The surface covered by this binder combined one face of a helix with neighboring strands and loops of the target, a NIL domain protein from Acidimicrobiaceae. The binder was a 116-residue nanobody, numbered sequentially rather than by an antibody scheme. All structures and effects on binding came from computational prediction, not laboratory measurement.

Target sequence: MAHQRVKLIYPPGLVTQPVLAHLALDHRVMADIRRANVEDGTGWLVCELEGDAIDLTSGLAWLVEIGVEVESLGDVVES

Starting nanobody: EVQLVESGGGLVQAGGSLRLSCAASGSISSIYVMGWYRQAPGKQRVVVASIWDDGEIGYSNSVKGRFTISRDNAKNTVYLQMNSLKPEDTAVYYCWLLDGGSRLYWGQGTQVTVSS

The two are predicted to dock like this:
Amino acid sequence: MAHQRVKLIYPPGLVTQPVLAHLALDHRVMADIRRANVEDGTGWLVCELEGDAIDLTSGLAWLVEIGVEVESLGDVVES
Amino acid sequence: EVQLVESGGGLVQAGGSLRLSCAASGSISSIYVMGWYRQAPGKQRVVVASIWDDGEIGYSNSVKGRFTISRDNAKNTVYLQMNSLKPEDTAVYYCWLLDGGSRLYWGQGTQVTVSS
Repeated sequence: MAHQRVKLIYPPGLVTQPVLAHLALDHRVMADIRRANVEDGTGWLVCELEGDAIDLTSGLAWLVEIGVEVESLGDVVES
Repeated sequence: EVQLVESGGGLVQAGGSLRLSCAASGSISSIYVMGWYRQAPGKQRVVVASIWDDGEIGYSNSVKGRFTISRDNAKNTVYLQMNSLKPEDTAVYYCWLLDGGSRLYWGQGTQVTVSS
């Protein structure tokens, strides 16, 4: 199991869709939500994604292709 | 812009080996993950191998133990060593890169054909 800490930024049209459910079902990637914010029809999540490294790869590619912005947060203090 | 150029594809007999290269060029701010997808005729494009900025490496189950991904950071180049090739490995292989700004790049693809 690998872990990647990310901020996921949803475009307005995706807030109503079960993105994390598809990530789990279709890509075998589990999200452990650390922070979330929903304002003005937009949203973002700070989460730790867990799965095999290859599944994390397919999951992140899919997220970007459907319009979710993915920011790597890493494990180090912000730099 | 980032551009990805694959090389190393070709025709090989079953049991043989090929080495794919993918060089990333252009305005590269950071690389989060690079890897390889492949698309066999009539099939969906699927992930084969990946290498992450933190050193994590992933392989699909179908290629574990036969394929090895590696990276030359000085050249922003990723390699895929493909050993013990099988006819089912026949596909167009695409290099893939996700950068730190959430931008996704694909190469044009290189054909790998494994004859029995």

Initially, the binder's Tyr32 in CDR1 lay against target Gln4, Val6, Leu60 and Ser72. Its CDR2 residues Ser50 and Trp52 hydrogen-bonded to Thr57 on the target helix. In CDR3, Trp96, Leu98 and Leu104 covered more of that helix, while Ser102 hydrogen-bonded to the backbone of target Val70.

Under Gly58Asp/Leu104Pro, the first trial, predicted affinity went down sharply. Binder Gly58 had grazed target Ala53 and Ile54, and binder Leu104 had rested on target Val64. No reliable pose emerged, so a misplaced charge and a distorted CDR3 remained only possible explanations.

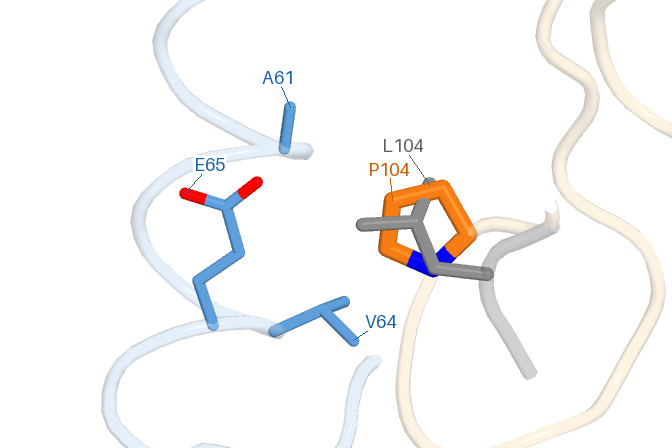
Leu104Pro, laid onto the earlier pose, near target Ala61, Val64 and Glu65, with the old side chain gray, the new one orange and target residues blue. Only one of the repeated predictions is pictured each time, with dashes for its possible hydrogen bonds; only those that persist from model to model count as bonds in the text.

Benchmarked against the running best, still the starting design, Trp52Ile/Gly100Thr ranked about equally for predicted binding. The isoleucine kept only target Gln4 from the tryptophan's broad footprint, and the threonine brushed target Val70 and Glu71. The contacts did not explain why this cost so little. Neither mutation was kept.

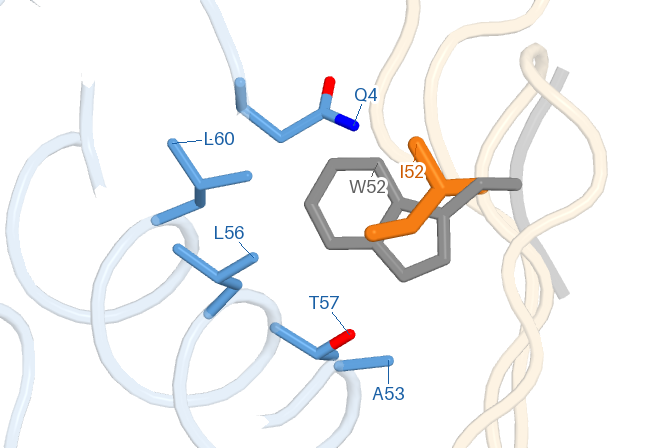
Trp52Ile near target Gln4, Thr57 and Leu60.

With Ser50Gln/Leu98Gly, modelled affinity fell steeply. The serine's hydrogen bond to target Thr57 and the leucine's packing against target Leu60 vanished, and the binder adopted another pose, its glutamine against target Met30. Crowding at one position, a cavity at the other, or both could have displaced it.

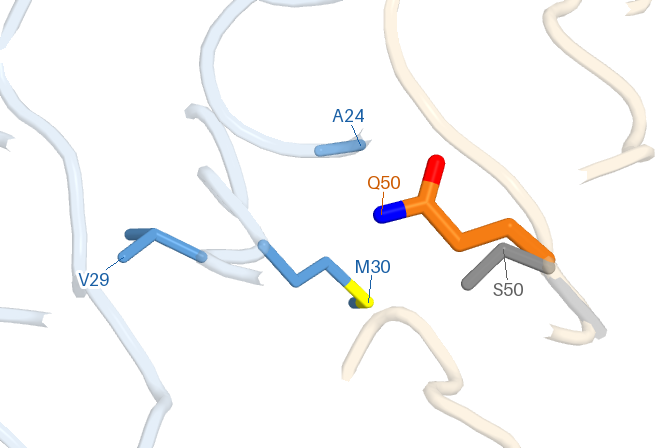
Ser50Gln near target Ala24, Val29 and Met30, with the old binder laid onto the new pose.

For Glu56Leu/Gly101Glu, the computed binding verdict was favorable. Binder Leu56 retained contact with target Ala2 and added target Ala53, small nonpolar neighbors that plausibly suited leucine better than a carboxylate. Binder position 101 made no lasting contact before or after, though its contribution was not isolated. Both mutations were carried forward.

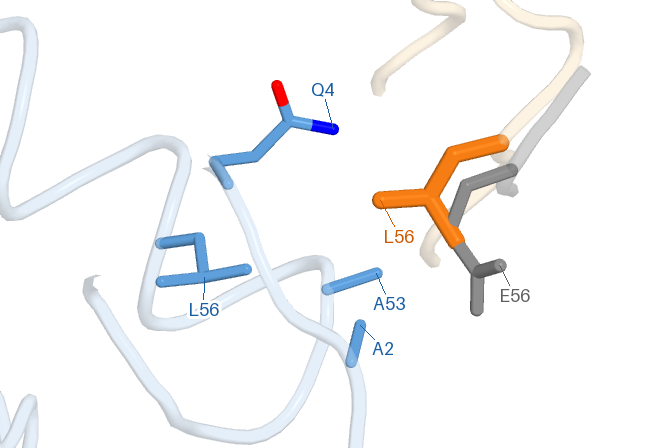
Glu56Leu near target Ala2 and Ala53.

Following Tyr32Trp/Val33Ile/Gly100Phe, the binder was predicted to bind more strongly. The tryptophan gave up tyrosine's hydrogen bond to target Gln4 but extended its packing to target Val70. The isoleucine lightly touched target Thr57 and Leu60, and the phenylalanine reached target Ser72, where glycine had made no steady contact. Broader nonpolar coverage apparently outweighed the losses, which included binder Asp54's hydrogen bond to target Gln4. All three mutations joined the running best.

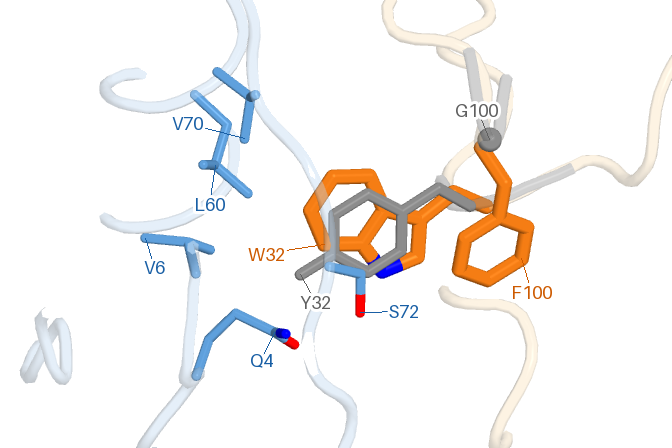
Tyr32Trp/Gly100Phe near target Gln4, Leu60, Val70 and Ser72.

Once Leu56Ala/Tyr59Trp/Ser102Pro was introduced, binding was expected to decrease greatly. The alanine lost leucine's packing against target Ala53, while the tryptophan, like tyrosine, only skimmed target Ile54. Proline met target Val64 and Val70 but, lacking a donor, could not replace serine's hydrogen bond to the latter's backbone.

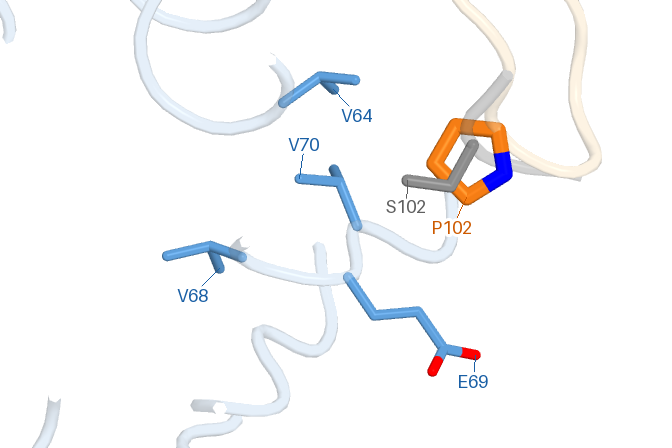
Ser102Pro near target Val64, Glu69 and Val70.

Under Tyr59Arg/Ser102Gly, predicted affinity went down. The arginine stayed at the margin, beside target Ile54. Glycine lost both the packing against target Glu69 and the hydrogen bond to target Val70, suggesting that the serine had helped anchor CDR3.

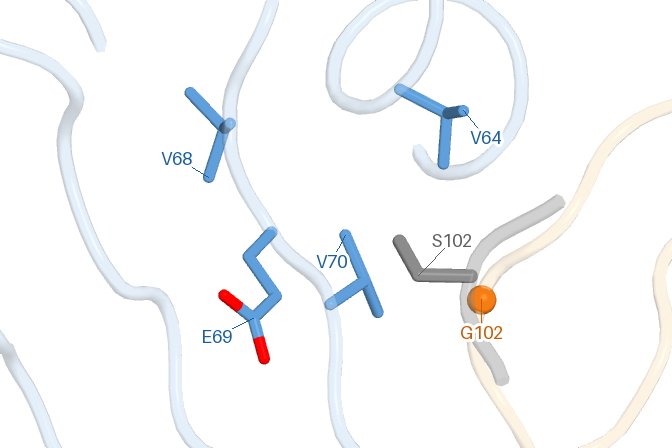
Ser102Gly near target Val64, Glu69 and Val70.

Against the running best, Ser50Thr/Gly58Ile ranked far lower for predicted binding. The isoleucine settled onto target Ala53 and Ile54, but neither the threonine nor binder Trp52 hydrogen-bonded to target Thr57 any longer, and binder Asp53 approached the like-charged target Asp75. The branched side chains may have pushed CDR2 out of place.

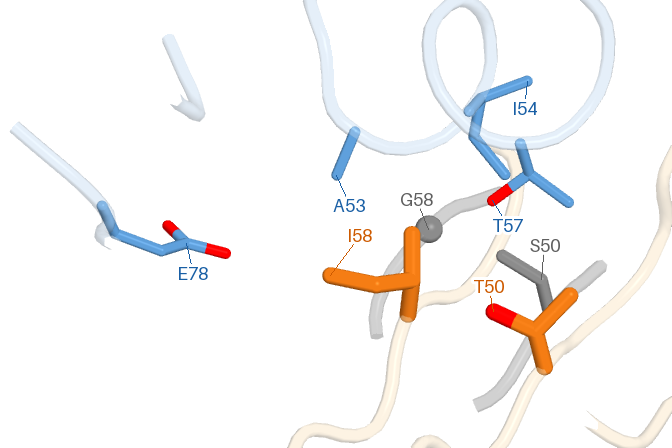
Ser50Thr/Gly58Ile near target Ala53, Ile54 and Thr57.

With Ser50Asn/Gly58Met, computed affinity fell sharply. The binder could not be placed with confidence, leaving no new contacts to interpret. Both mutations added bulk where serine and glycine had faced the target helix, so crowding was again plausible.

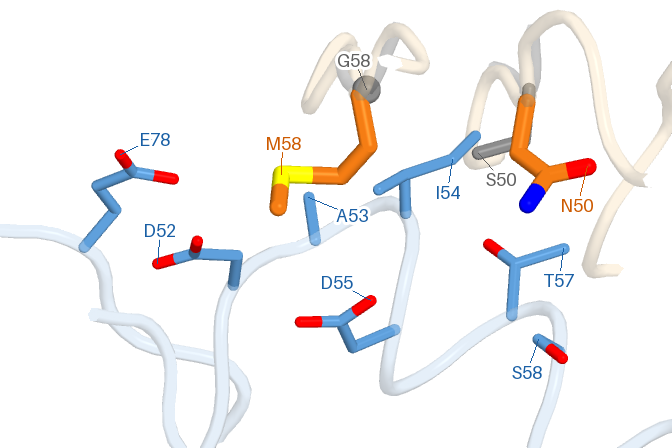
Ser50Asn/Gly58Met, laid onto the earlier pose, near target Ala53, Ile54 and Thr57.

For Ser50Ala/Leu56Arg, the predicted binding verdict was neutral. Alanine still lay against target Thr57, without serine's hydrogen bond. Arginine exchanged leucine's contact with target Ala53 for hydrogen bonds to target Gln4 and the backbone of target His3. Either these compensated, or smallness mattered more than the hydroxyl at binder position 50. The running best was unchanged.

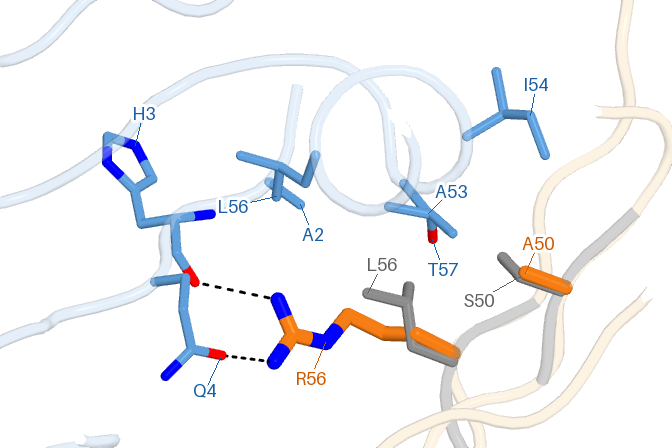
Ser50Ala/Leu56Arg near target His3, Gln4 and Thr57.

Following Gly58Pro/Leu98Arg, the binder was modelled as binding much more weakly. No dependable pose was found. Binder Leu98 had sat loosely beside target Leu60 and Val64, a hydrophobic patch that probably accommodated a long, charged side chain poorly.

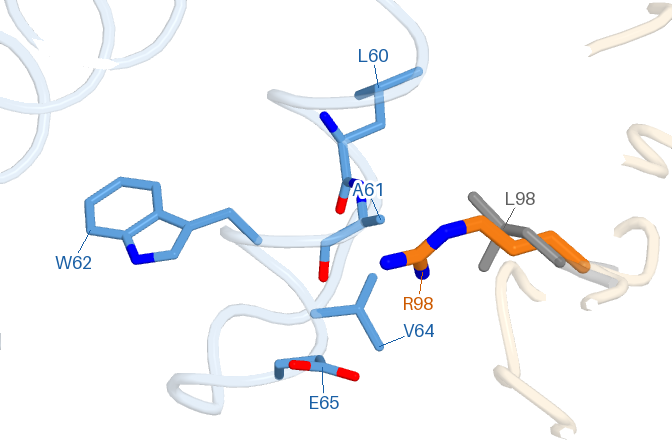
Leu98Arg, laid onto the earlier pose, near target Leu60, Ala61 and Val64.

Once Ser102Ile/Leu104Gln was in place, binding was expected to decrease greatly. The isoleucine touched target Val64 and Val70 but lost serine's backbone hydrogen bond. The glutamine kept leucine's contact with target Val64 and lost target Ala61. The pair seemed to invert the local chemistry, offering hydrocarbon to a polar backbone and an amide to a nonpolar helix face.

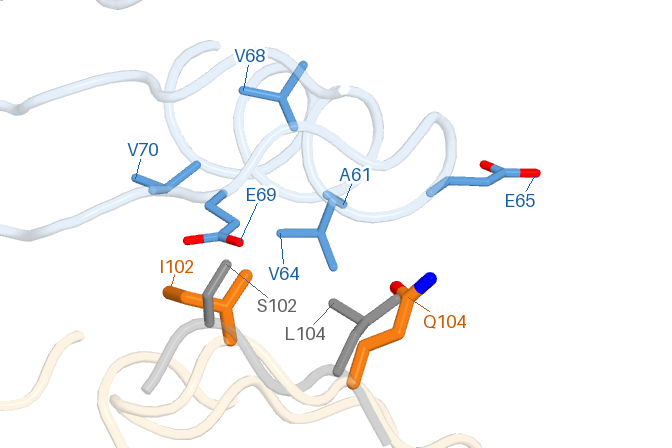
Ser102Ile/Leu104Gln near target Ala61, Val64 and Val70.

Under Gly58Pro/Phe100Ala, predicted affinity held roughly steady, and the pair was not retained. Proline fitted against target Ala53 and Ile54, perhaps offsetting the loss of phenylalanine's contact with target Ser72. Its tolerance here pointed toward the arginine as the main liability in Gly58Pro/Leu98Arg.

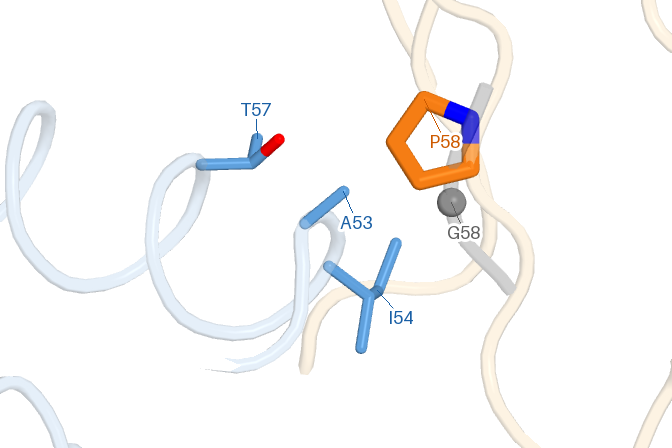
Gly58Pro near target Ala53, Ile54 and Thr57.

Compared with the running best, Ile57Val/Tyr59Phe/Ser102Gln ranked lower for computed binding. The valine and phenylalanine, like their predecessors, only grazed target Ala53 and Ile54, respectively. Glutamine preserved both the contact with target Glu69 and the hydrogen bond to target Val70, so the contacts left the decline unexplained.

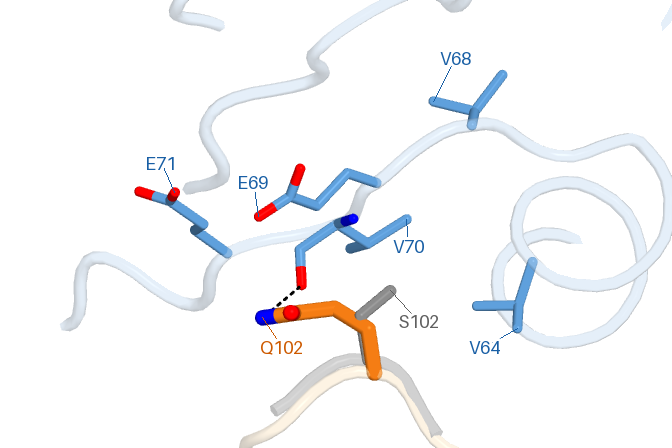
Ser102Gln near target Glu69 and Val70.

With Asp54Asn/Ile57Ala, modelled affinity rose. Binder Asp54 had lacked a steady partner, whereas asparagine hydrogen-bonded to the backbone of target Val76, a residue that binder Leu56 now also touched. The alanine remained marginal beside target Ala53. Removing a negative charge may have eased the approach to this acidic target loop, although binder Asp53 came near target Asp75 and binder Trp52 lost its hydrogen bond to target Thr57. Both mutations were carried forward.

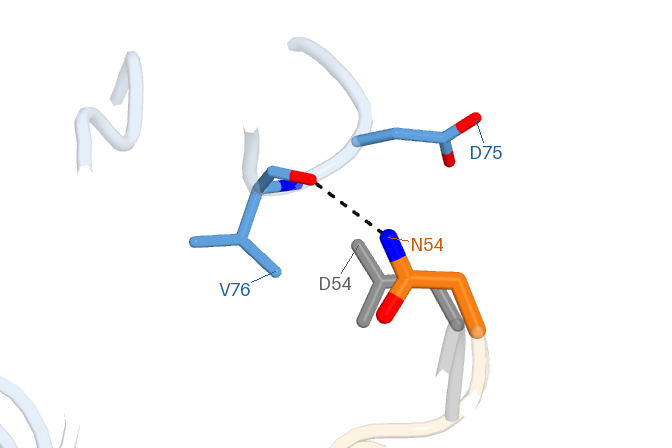
Asp54Asn near target Asp75 and Val76.

For Ile33Val/Leu56Arg, the predicted binding verdict was unfavorable. Valine lost a light touch on target Leu60. Binder Leu56 had by now spanned target Ala53, Val76 and Glu78, but arginine kept only the first, and binder Asn54 lost its hydrogen bond. Arginine had been tolerated alongside Ser50Ala, so leucine may have gained importance once the target loop was engaged.

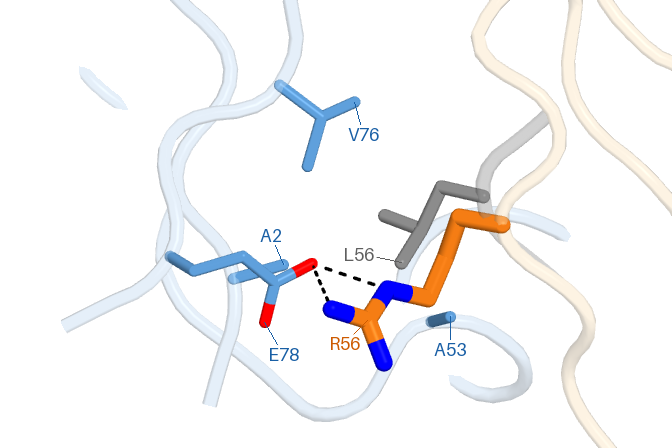
Leu56Arg near target Ala53, Val76 and Glu78.

Following Ile33Val/Leu56Gln, the binder was expected to bind more weakly. Glutamine likewise kept target Ala53 while releasing target Val76 and Glu78, and binder Asn54's hydrogen bond again disappeared. This suggested that leucine supported the loop contact, but both trials included Ile33Val, whose share could not be separated.

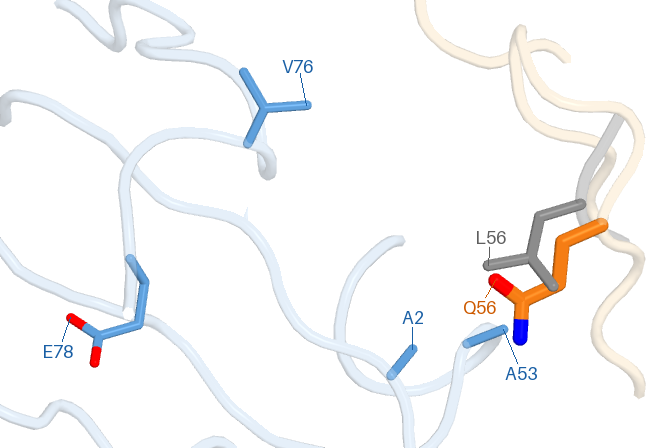
Leu56Gln near target Ala53, Val76 and Glu78.

Once Tyr59Val/Ser102Asn was introduced, binding was expected to stay about level with the running best, which remained in place. Valine only skimmed target Ile54, as tyrosine had. Asparagine shifted its packing from target Glu69 to target Val64 and Val70 while preserving the backbone hydrogen bond, consistent with a short polar side chain standing in for serine.

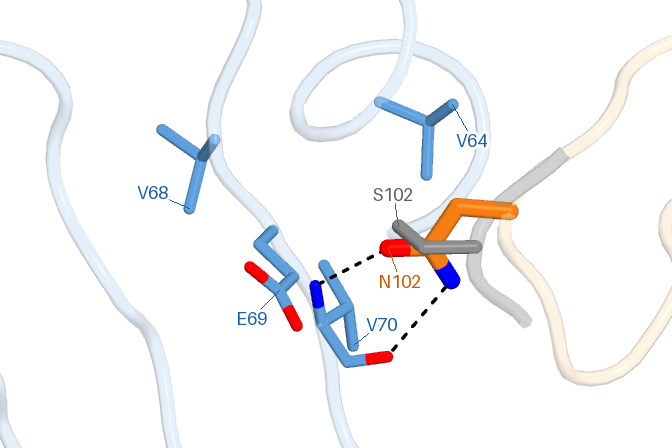
Ser102Asn near target Val64, Glu69 and Val70.

The best design overall carried Tyr32Trp/Val33Ile/Asp54Asn/Glu56Leu/Ile57Ala/Gly100Phe/Gly101Glu. It was predicted to bind far better than the start, with a confidently modelled interface.

Final sequence: EVQLVESGGGLVQAGGSLRLSCAASGSISSIWIMGWYRQAPGKQRVVVASIWDNGLAGYSNSVKGRFTISRDNAKNTVYLQMNSLKPEDTAVYYCWLLDFESRLYWGQGTQVTVSS

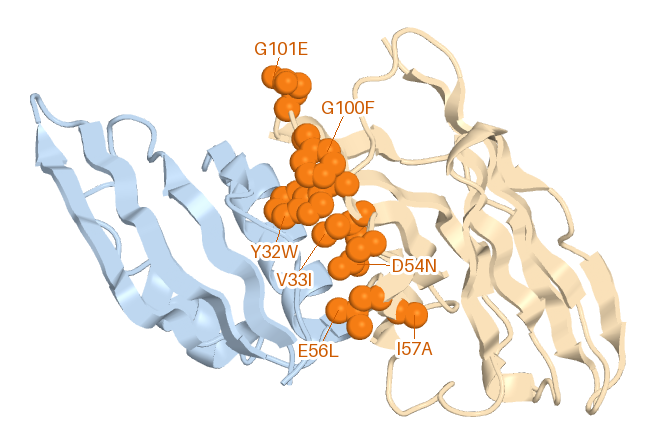
The whole final complex, with the target pale blue, the binder pale orange and side chains differing from the start as orange spheres.

The predictions favored a nonpolar interface with hydrogen bonds to exposed target backbone at its edges. Binder Trp32 and Trp52 covered target Gln4 and Leu60, while binder Val47, Trp96 and Leu104 lined the helix, although Trp52 and Phe100 of the binder could each be reduced in paired mutations with little change. Beside the target's acidic loop, the favored binder had a neutral amide at 54 and leucine at 56. It also had a small residue, serine or alanine, at 50 facing target Thr57, and a short hydrogen-bonding one, serine or asparagine, at 102 facing target Val70.

The disfavored binder variants enlarged positions 50 and 58 together, replaced the leucines at 98 or 104 with glycine, proline or a polar or charged residue, or gave up the backbone hydrogen bond from 102. Because every trial combined mutations, these preferences remained inferences about individual positions.